Target, 1-acyl-sn-glycerol-3-phosphate acyltransferase from an Oscillospiraceae bacterium: MSFYSAMYKLFAPLVRALYRVETVGRENIPEGGVILASNHTAFSDVLIISAAANRQVRYMAKKELFKIPLLKQLITALGAYPVDRGGADVGSIKRTITMLESGEIIGIFPQGHRHGGKDPRTTEVKGGVGMIAYHTKSPVLPVFISNKGMRTGILRKNTVTFGTVIPFEALGFDKGGVKEYQTCAETVFSEICALHYGDDPHGENGTSSENSEQ

Starting design, a 92-residue minibinder: KKKYKKDNDDDEDDDDYYTESEMKELKGQLKYVLRLIPKVIKRIKVLEKKVKSGTASAKEKKELEELQGAAMFLIFLAKPAIELMDNGLAPP

The two are predicted to dock like this:
């Protein structure tokens, strides 16, 4: 805890300055553990989310990456922790529960893959966030990353918007299972997109948010 | 208020420039990071010697891995910041 806390004091202000990070709704981040769910456009999303939150966000990474020198050190500093591919194994779930109970933020990208340059409303959503939320009994904090071109990077402003926490009881689980995990993930991703697209989180109409006309 | 708003995504020209205020903030944060990097590297070198000589504790071995990660991140972030300053990407 103290090392990672000090590391974020060292580099978060530089990340915010370099990526011109604008933060919206930071007060919505709970003090305890939470699943943070965000759209994904670039590798640097993990940098700017933690910098905007001013707290380390932990994320699952393929355990084979931790065998590669220098890369291991880099992704560990980013907050990565090793899981078997898929992240669904009992050991990975138990570790994730322990981290959430200790007050850590676990970051998950419901798209499962970076979709830089695309409207996220048109992208596939995977059930992983639902599976993790179900087994950890954890709330979900929706987050939207927006920037020109929908690709996080320098030479542009990058806005990180933290939405209202969705409590576990509102995620719609009954007995669990793949179908419920997928439905949860789609609901969560709709909430993520609504942070930017307002009342059109699926791209079904052309309604834009209203600004003052006068 | 909200003086300039475009209907379409404009091209990237206006958002590609850092303002004077943004560049000042970036310079300040870069200066801070550049002062820290040598201190982190100095501690890394001490710990590397202990590991090589077999005198490092388990705690010191963990500290070494953590500092290596931190040093990589500080340098990784500092390099593009320096390149922005050297290439004059800020407006006059």
């Amino acid at each position: 805890m103290s090392f990672y806390s000090a590391m974020y004091k060292l580099f978060a202000p530089l990340v915010r300055a370099l990526y011109r990070v604008e933060t919206v709704g930071r007060e919505n981040i709970p003090e305890g553990g939470v699943i943070l769910a965000s759209n994904h456009t670039a590798f640097s999303d993990v940098l700017i989310i933690s910098a905007a939150a001013n707290r380390q966000v932990r994320y699952m990474a393929k355990k084979e990456l931790f065998k590669i020198p220098l890369l291991k050190q880099l992704i560990t500093a980013l907050g990565a922790y090793p899981v078997d591919r898929g992240g669904a194994d009992v050991g990975s779930i138990k570790r994730t529960i322990t981290m959430l109970e200790s007050g850590e933020i676990i970051g998950i990208f419901p798209q499962g893959h970076r979709h830089g340059g695309k409207d996220p409303r048109t992208t596939e959503v995977k059930g992983g966030v639902g599976m993790i939320a179900y087994h950890t009994k954890s709330p979900v904090l929706p987050v939207f990353i927006s920037n020109k071109g929908m690709r996080t990077g320098i030479l542009r402003k990058n806005t990180v918007t933290f939405g209202t926490v969705i409590p576990f009881e509102a995620l719609g689980f009954d007995k669990g299972g793949v179908k419920e995990y997928q439905t949860c993930a789609e609901t969560v991703f709709s909430e993520i997109c609504a942070l930017h697209y307002g009342d059109d989180p699926h791209g079904e109409n052309g309604t834009s948010s209203e600004n003052s006309e006068q | 208020k909200k003086k300039y708003k475009k209907d379409n995504d404009d091209d990237e020209d206006d958002d590609d420039y850092y303002t004077e205020s943004e560049m000042k903030e970036l310079k300040g944060q870069l200066k801070y990071v550049l002062r820290l990097i040598p201190k982190v590297i100095k501690r890394i070198k001490v710990l590397e010697k202990k590991v090589k000589s077999g005198t490092a504790s388990a705690k010191e071995k963990k500290e070494l891995e953590e500092l290596q990660g931190a040093a990589m991140f500080l340098i990784f972030l500092a390099k593009p910041a320096i390149e922005l300053m050297d290439n004059g990407l800020a407006p006059p």

The site is a largely hydrophobic, helical surface of the target, running from Phe3 to Leu18 and including Leu47, Leu74 and Leu78. Polar target residues such as Arg20, Lys72 and Gln73 border it. The binder meets this surface with two helices and an acidic loop that precedes them. All structures and binding outcomes here are computed predictions, not measurements.

## Variant 1: loop position 16

What does Asp16→Trp do in the binder's loop?

Result: Predicted binding stays about the same. Aspartate only grazes target Arg20 and Leu155, and the much larger tryptophan does no more. The mutation is not kept.

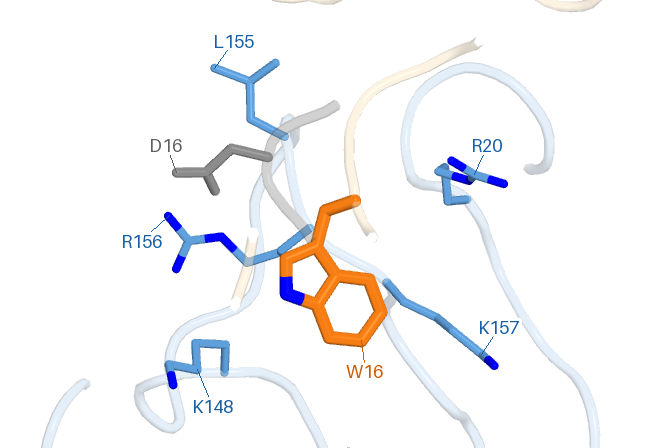
Asp16→Trp near target Arg20, Lys148 and Leu155, with the old side chain in gray, the new one in orange and target residues in blue. Dashes in these pictures mark polar contacts in a single prediction; only those that persist from model to model count as bonds in the text.

## Variant 2: position 30, first helix

How does the binder respond to Leu30→Tyr?

Result: The mutation is predicted to weaken binding. Leucine lightly touches target Leu14, whereas the tyrosine variant cannot be placed reliably on the target. A bulky ring with a polar tip may fit poorly here, though there are no dependable contacts to confirm it. Leu30 stays.

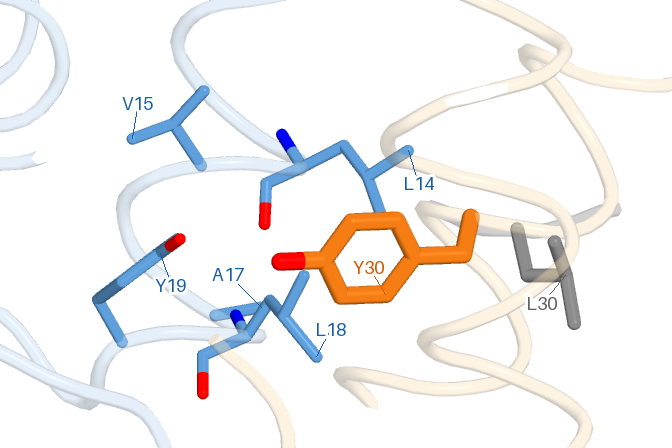
Leu30→Tyr, with the variant overlaid on the earlier design's pose, near target Leu14, Ala17 and Leu18.

## Variant 3: position 73, second helix

What follows from Phe73→Leu in the binder?

Result: Stronger binding is predicted. Phenylalanine lies against target Leu47, Leu74 and Leu78. Leucine keeps Leu78, gives up the other two and meets target Phe11, while binder Leu67 gains contact with target Phe3. A smaller side chain that is still hydrophobic may let the helix settle more comfortably. This variant becomes the best design so far.

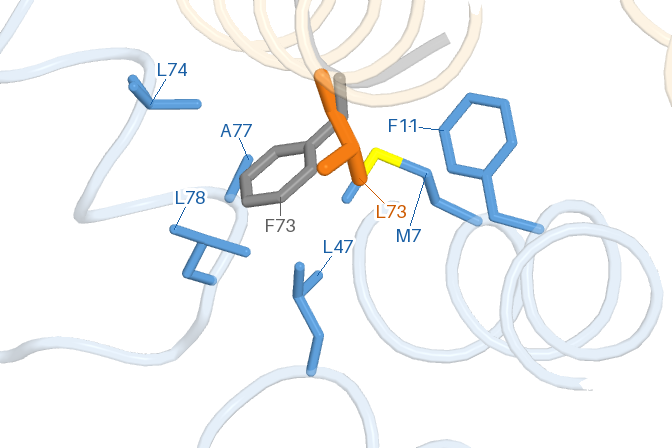
Phe73→Leu among target Phe11, Leu47, Leu74 and Leu78.

## Variant 4: position 80, second helix

Does Pro80→Leu in the binder make a difference?

Result: Binding is predicted to be essentially unchanged. Proline brushes target Leu18 and Ile154, and leucine rests more fully against both. Elsewhere, binder Ala70 gains target Phe3, but binder Phe76 loses target Leu47, so the changes may offset each other. Pro80 is retained.

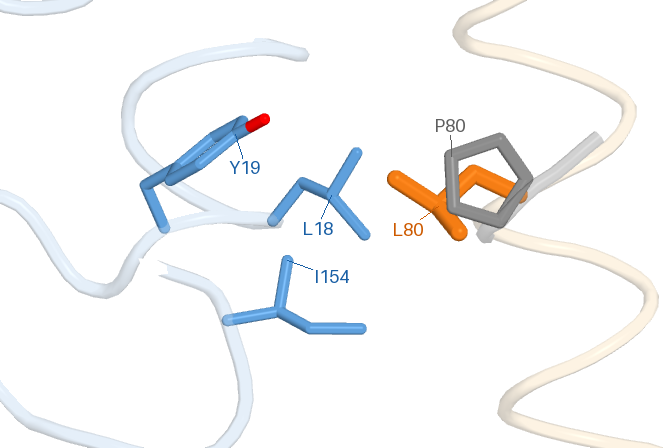
Pro80→Leu beside target Leu18, Tyr19 and Ile154.

## Variant 5: loop position 16

What happens with Asp16→Asn in the binder?

Result: The prediction shows no real change in binding. In the best design so far, Asp16 forms a salt bridge with target Lys148, while neutral asparagine makes no lasting contact. That bridge therefore seems to contribute little. The mutation is set aside.

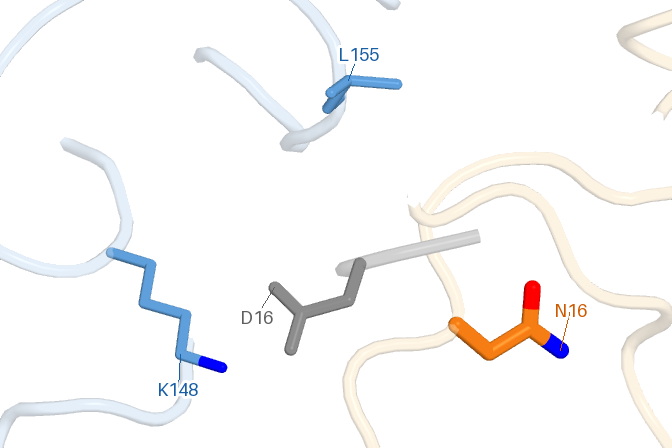
Asp16→Asn near target Lys148 and Leu155.

## Variant 6: position 25, first helix

How does the charge reversal Glu25→Arg affect the binder?

Result: It is predicted to strengthen binding. Both side chains merely skim target Ala17, so the contacts do not explain the gain. An effect on the charge balance of this acidic part of the binder is possible, but speculative. Arg25 joins Leu73 in the best design so far.

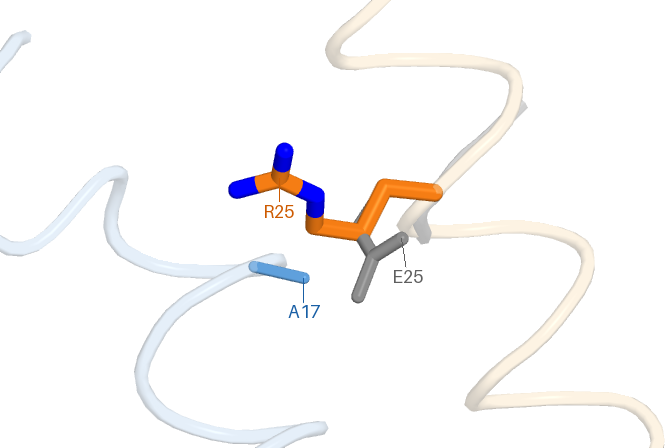
Glu25→Arg next to target Ala17.

## Variant 7: position 66, second helix

What is the effect of the binder mutation Glu66→Gln?

Result: Predicted binding weakens. Glutamate and glutamine both lie against target Phe3 and Tyr4, so no lost contact accounts for this. The two are similar in shape, which suggests that the negative charge matters, although no salt bridge to the target is seen. Glu66 stays.

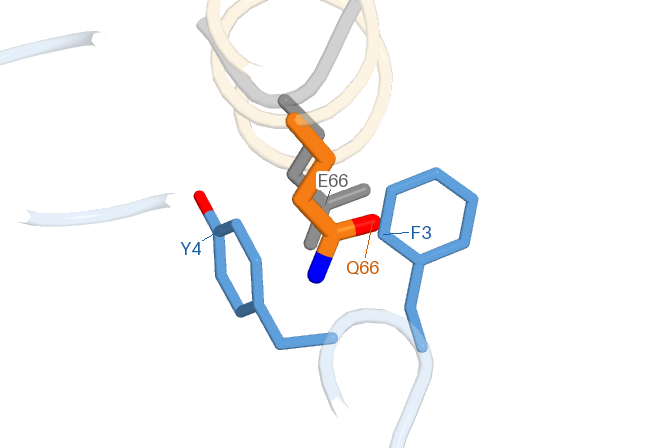
Glu66→Gln against target Phe3 and Tyr4.

## Variant 8: position 68, second helix

How does the binder fare with Gln68→Asp?

Result: The mutation is predicted to weaken binding greatly. Binder Gln68 rests against target Gln73 and hydrogen-bonds to it, while the aspartate variant has no trustworthy pose. Aspartate is shorter, charged, unable to donate a side-chain hydrogen bond and less suited to a helix, and any of these could contribute. Gln68 is retained.

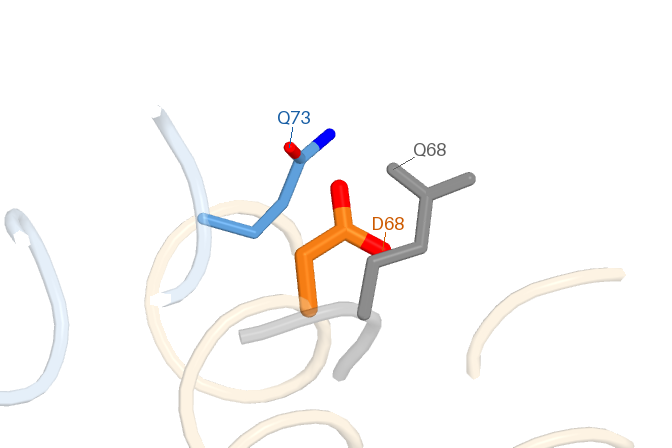
Gln68→Asp near target Gln73.

## Variant 9: position 66, second helix

What does Glu66→Thr do in the binder?

Result: Weaker binding is predicted. Glutamate spans target Phe3 and Tyr4, but the shorter threonine holds only Phe3. Lost reach may play a part, though glutamine kept both contacts and also fell short, so the missing charge is the common factor. The mutation is dropped.

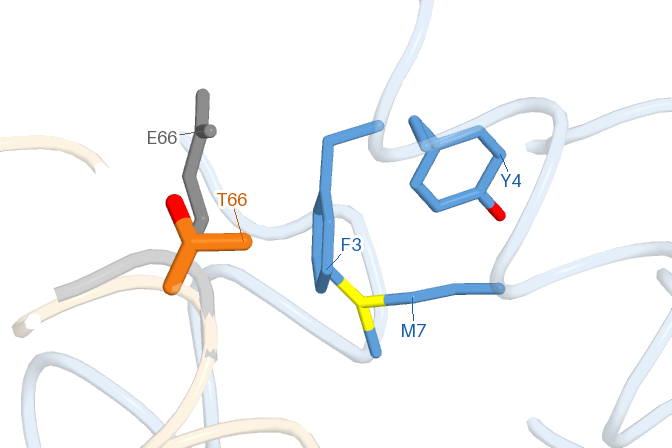
Glu66→Thr near target Phe3, Tyr4 and Met7.

## Variant 10: position 66, second helix

And what about the binder mutation Glu66→Val?

Result: This too is predicted to weaken binding. Valine keeps target Tyr4 and loses Phe3, so a hydrophobic side chain brings no advantage despite the aromatic neighbors. Every replacement so far removes the charge, and the branched valine and threonine may also strain the helix. Glu66 remains.

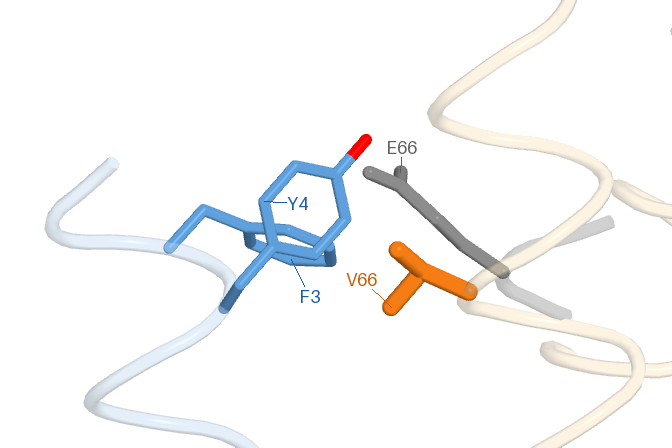
Glu66→Val beside target Phe3 and Tyr4.

## Variant 11: loop position 15

What comes of Asp15→Gln in the binder's loop?

Result: Binding is predicted to weaken. Aspartate lies against target Lys157, with a hydrogen bond between their backbones, and its backbone also bonds to target Arg20. Glutamine keeps only the Arg20 bond. Farther away, binder Leu77 gains target Leu47 and binder Ala70 loses target Met7. A short acidic residue plausibly holds the loop better against this basic patch, and Asp15 stays.

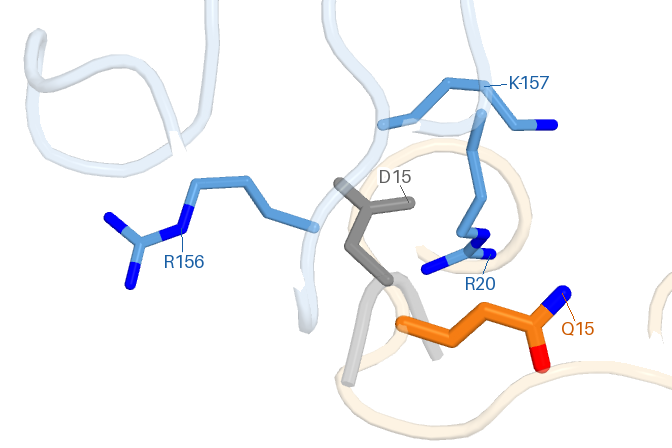
Asp15→Gln near target Arg20, Arg156 and Lys157.

## Variant 12: position 84, second helix

How does Leu84→Val change the binder?

Result: The mutation is predicted to strengthen binding. Leucine makes only glancing contact with target Leu18 and Leu155, whereas valine nestles against target Leu18 and Ile154. Binder Leu30, Phe76 and Pro80 also gain contact with target Leu14, Leu74 and Ile154, respectively, while binder Leu77 loses target Leu14 and Val15. The compact side chain seems to allow a better seating of the helices. Val84 is carried forward with Arg25 and Leu73.

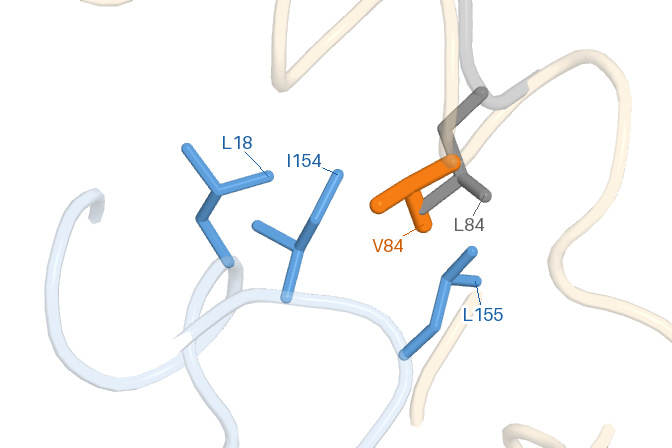
Leu84→Val beside target Leu18, Ile154 and Leu155.

## Variant 13: position 73, second helix

What happens when the binder carries Leu73→Lys?

Result: Much weaker binding is predicted. Leucine sits against target Phe11 and Leu74. Lysine finds no stable partner, and the binder adopts a different pose. The likely reason is the cost of burying a charge in a hydrophobic patch that accommodates both leucine and phenylalanine. Leu73 is kept.

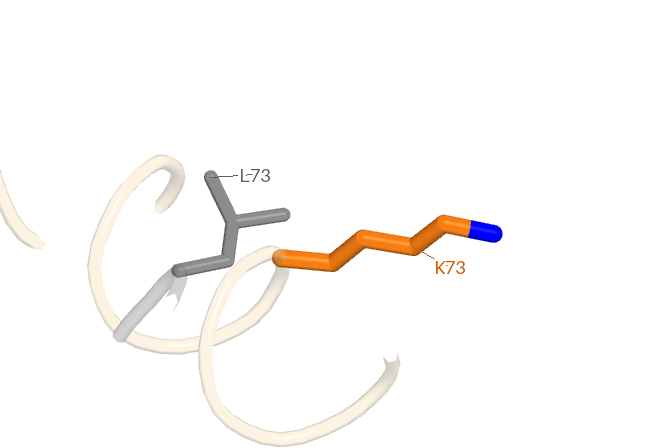
Leu73→Lys, with the old binder overlaid on the new pose and no target residue close enough to be drawn.

## Variant 14: position 30, first helix

What does Leu30→Glu do in the binder?

Result: Predicted binding weakens sharply. Leucine now lies firmly against target Leu14, which glutamate only brushes, and binder Leu77 loses target Phe11. Taken with the tyrosine variant, this suggests that the position suits a medium-sized nonpolar side chain and tolerates an acidic one poorly. Leu30 remains.

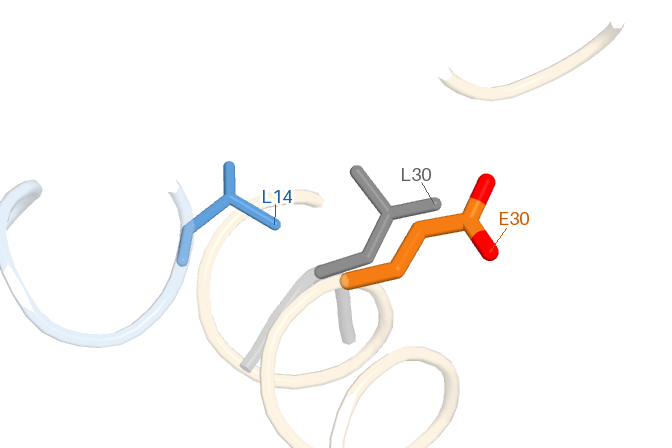
Leu30→Glu next to target Leu14.

## Variant 15: position 40, first helix

Does the binder mutation Val40→Met matter?

Result: It leaves predicted binding much as it was. Neither valine nor the longer methionine makes sustained contact with the target, so the position appears to lie outside the interface. The mutation is not adopted.

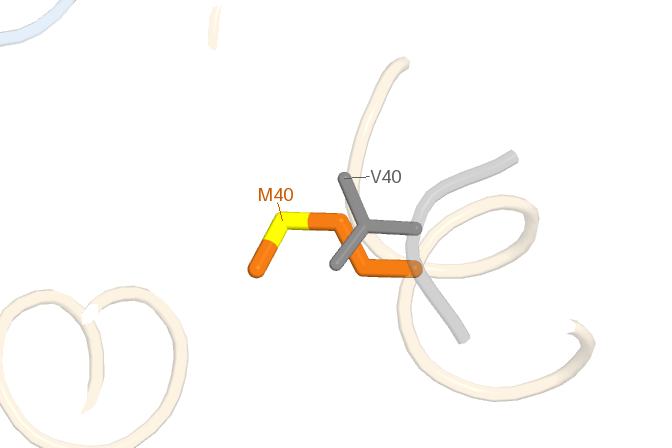
Val40→Met, with no target residue close enough to be drawn.

## Variant 16: position 33, first helix

How does the binder respond to Val33→Ala?

Result: Little change in binding is predicted. Valine contacts target Leu10 and Phe11, while alanine just grazes target Leu10 and Leu14. Binder Leu73 gains target Leu78, which may compensate. Binder Gln68 also loses its hydrogen bond to target Gln73, hinting that this bond alone does not explain the Gln68→Asp result. Val33 stays.

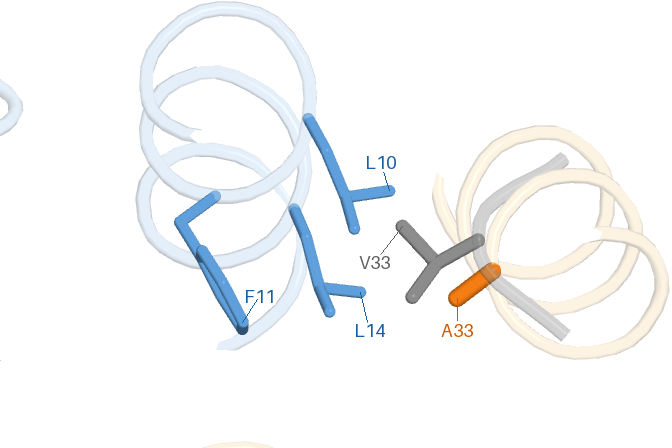
Val33→Ala near target Leu10, Phe11 and Leu14.

## The final design

The best design overall is variant 12, which combines Glu25→Arg, Phe73→Leu and Leu84→Val. It is predicted to bind far more strongly than the starting design, and its interface is modelled with confidence.

Final sequence: KKKYKKDNDDDEDDDDYYTESEMKRLKGQLKYVLRLIPKVIKRIKVLEKKVKSGTASAKEKKELEELQGAAMLLIFLAKPAIEVMDNGLAPP

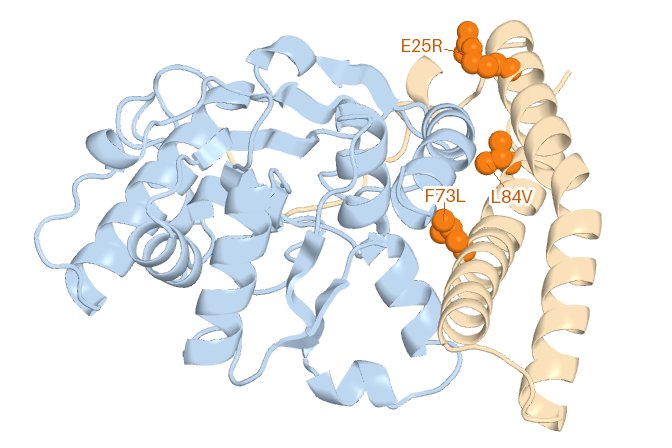
The final complex, with the target in pale blue, the binder in pale orange and the side chains that differ from the start as orange spheres.

## What this target wants

The predictions favor modestly sized, nonpolar side chains across the hydrophobic surface: binder Leu30 against target Leu14, binder Leu73 against target Phe11 and Leu74, and binder Val84 against target Leu18 and Ile154. At positions 73 and 84, the smaller hydrophobic residue does better than the original. Binder Tyr18, Leu26, Leu74 and Phe76 also line the modelled interface, but are untested.

Around the edges, the predictions favor binder Asp15 beside target Arg20 and Lys157, binder Glu66 near target Phe3, and binder Gln68 against target Gln73. Arginine is preferred to glutamate at binder position 25, for reasons that remain unclear. Binder positions 16, 33, 40 and 80 accept the mutations tried without predicted gain.

The changes to avoid most are glutamate at binder position 30, aspartate at 68 and lysine at 73, each a new charge with a large predicted cost. Tyrosine at 30 and the neutral replacements tried for Asp15 and Glu66 are also predicted to weaken binding.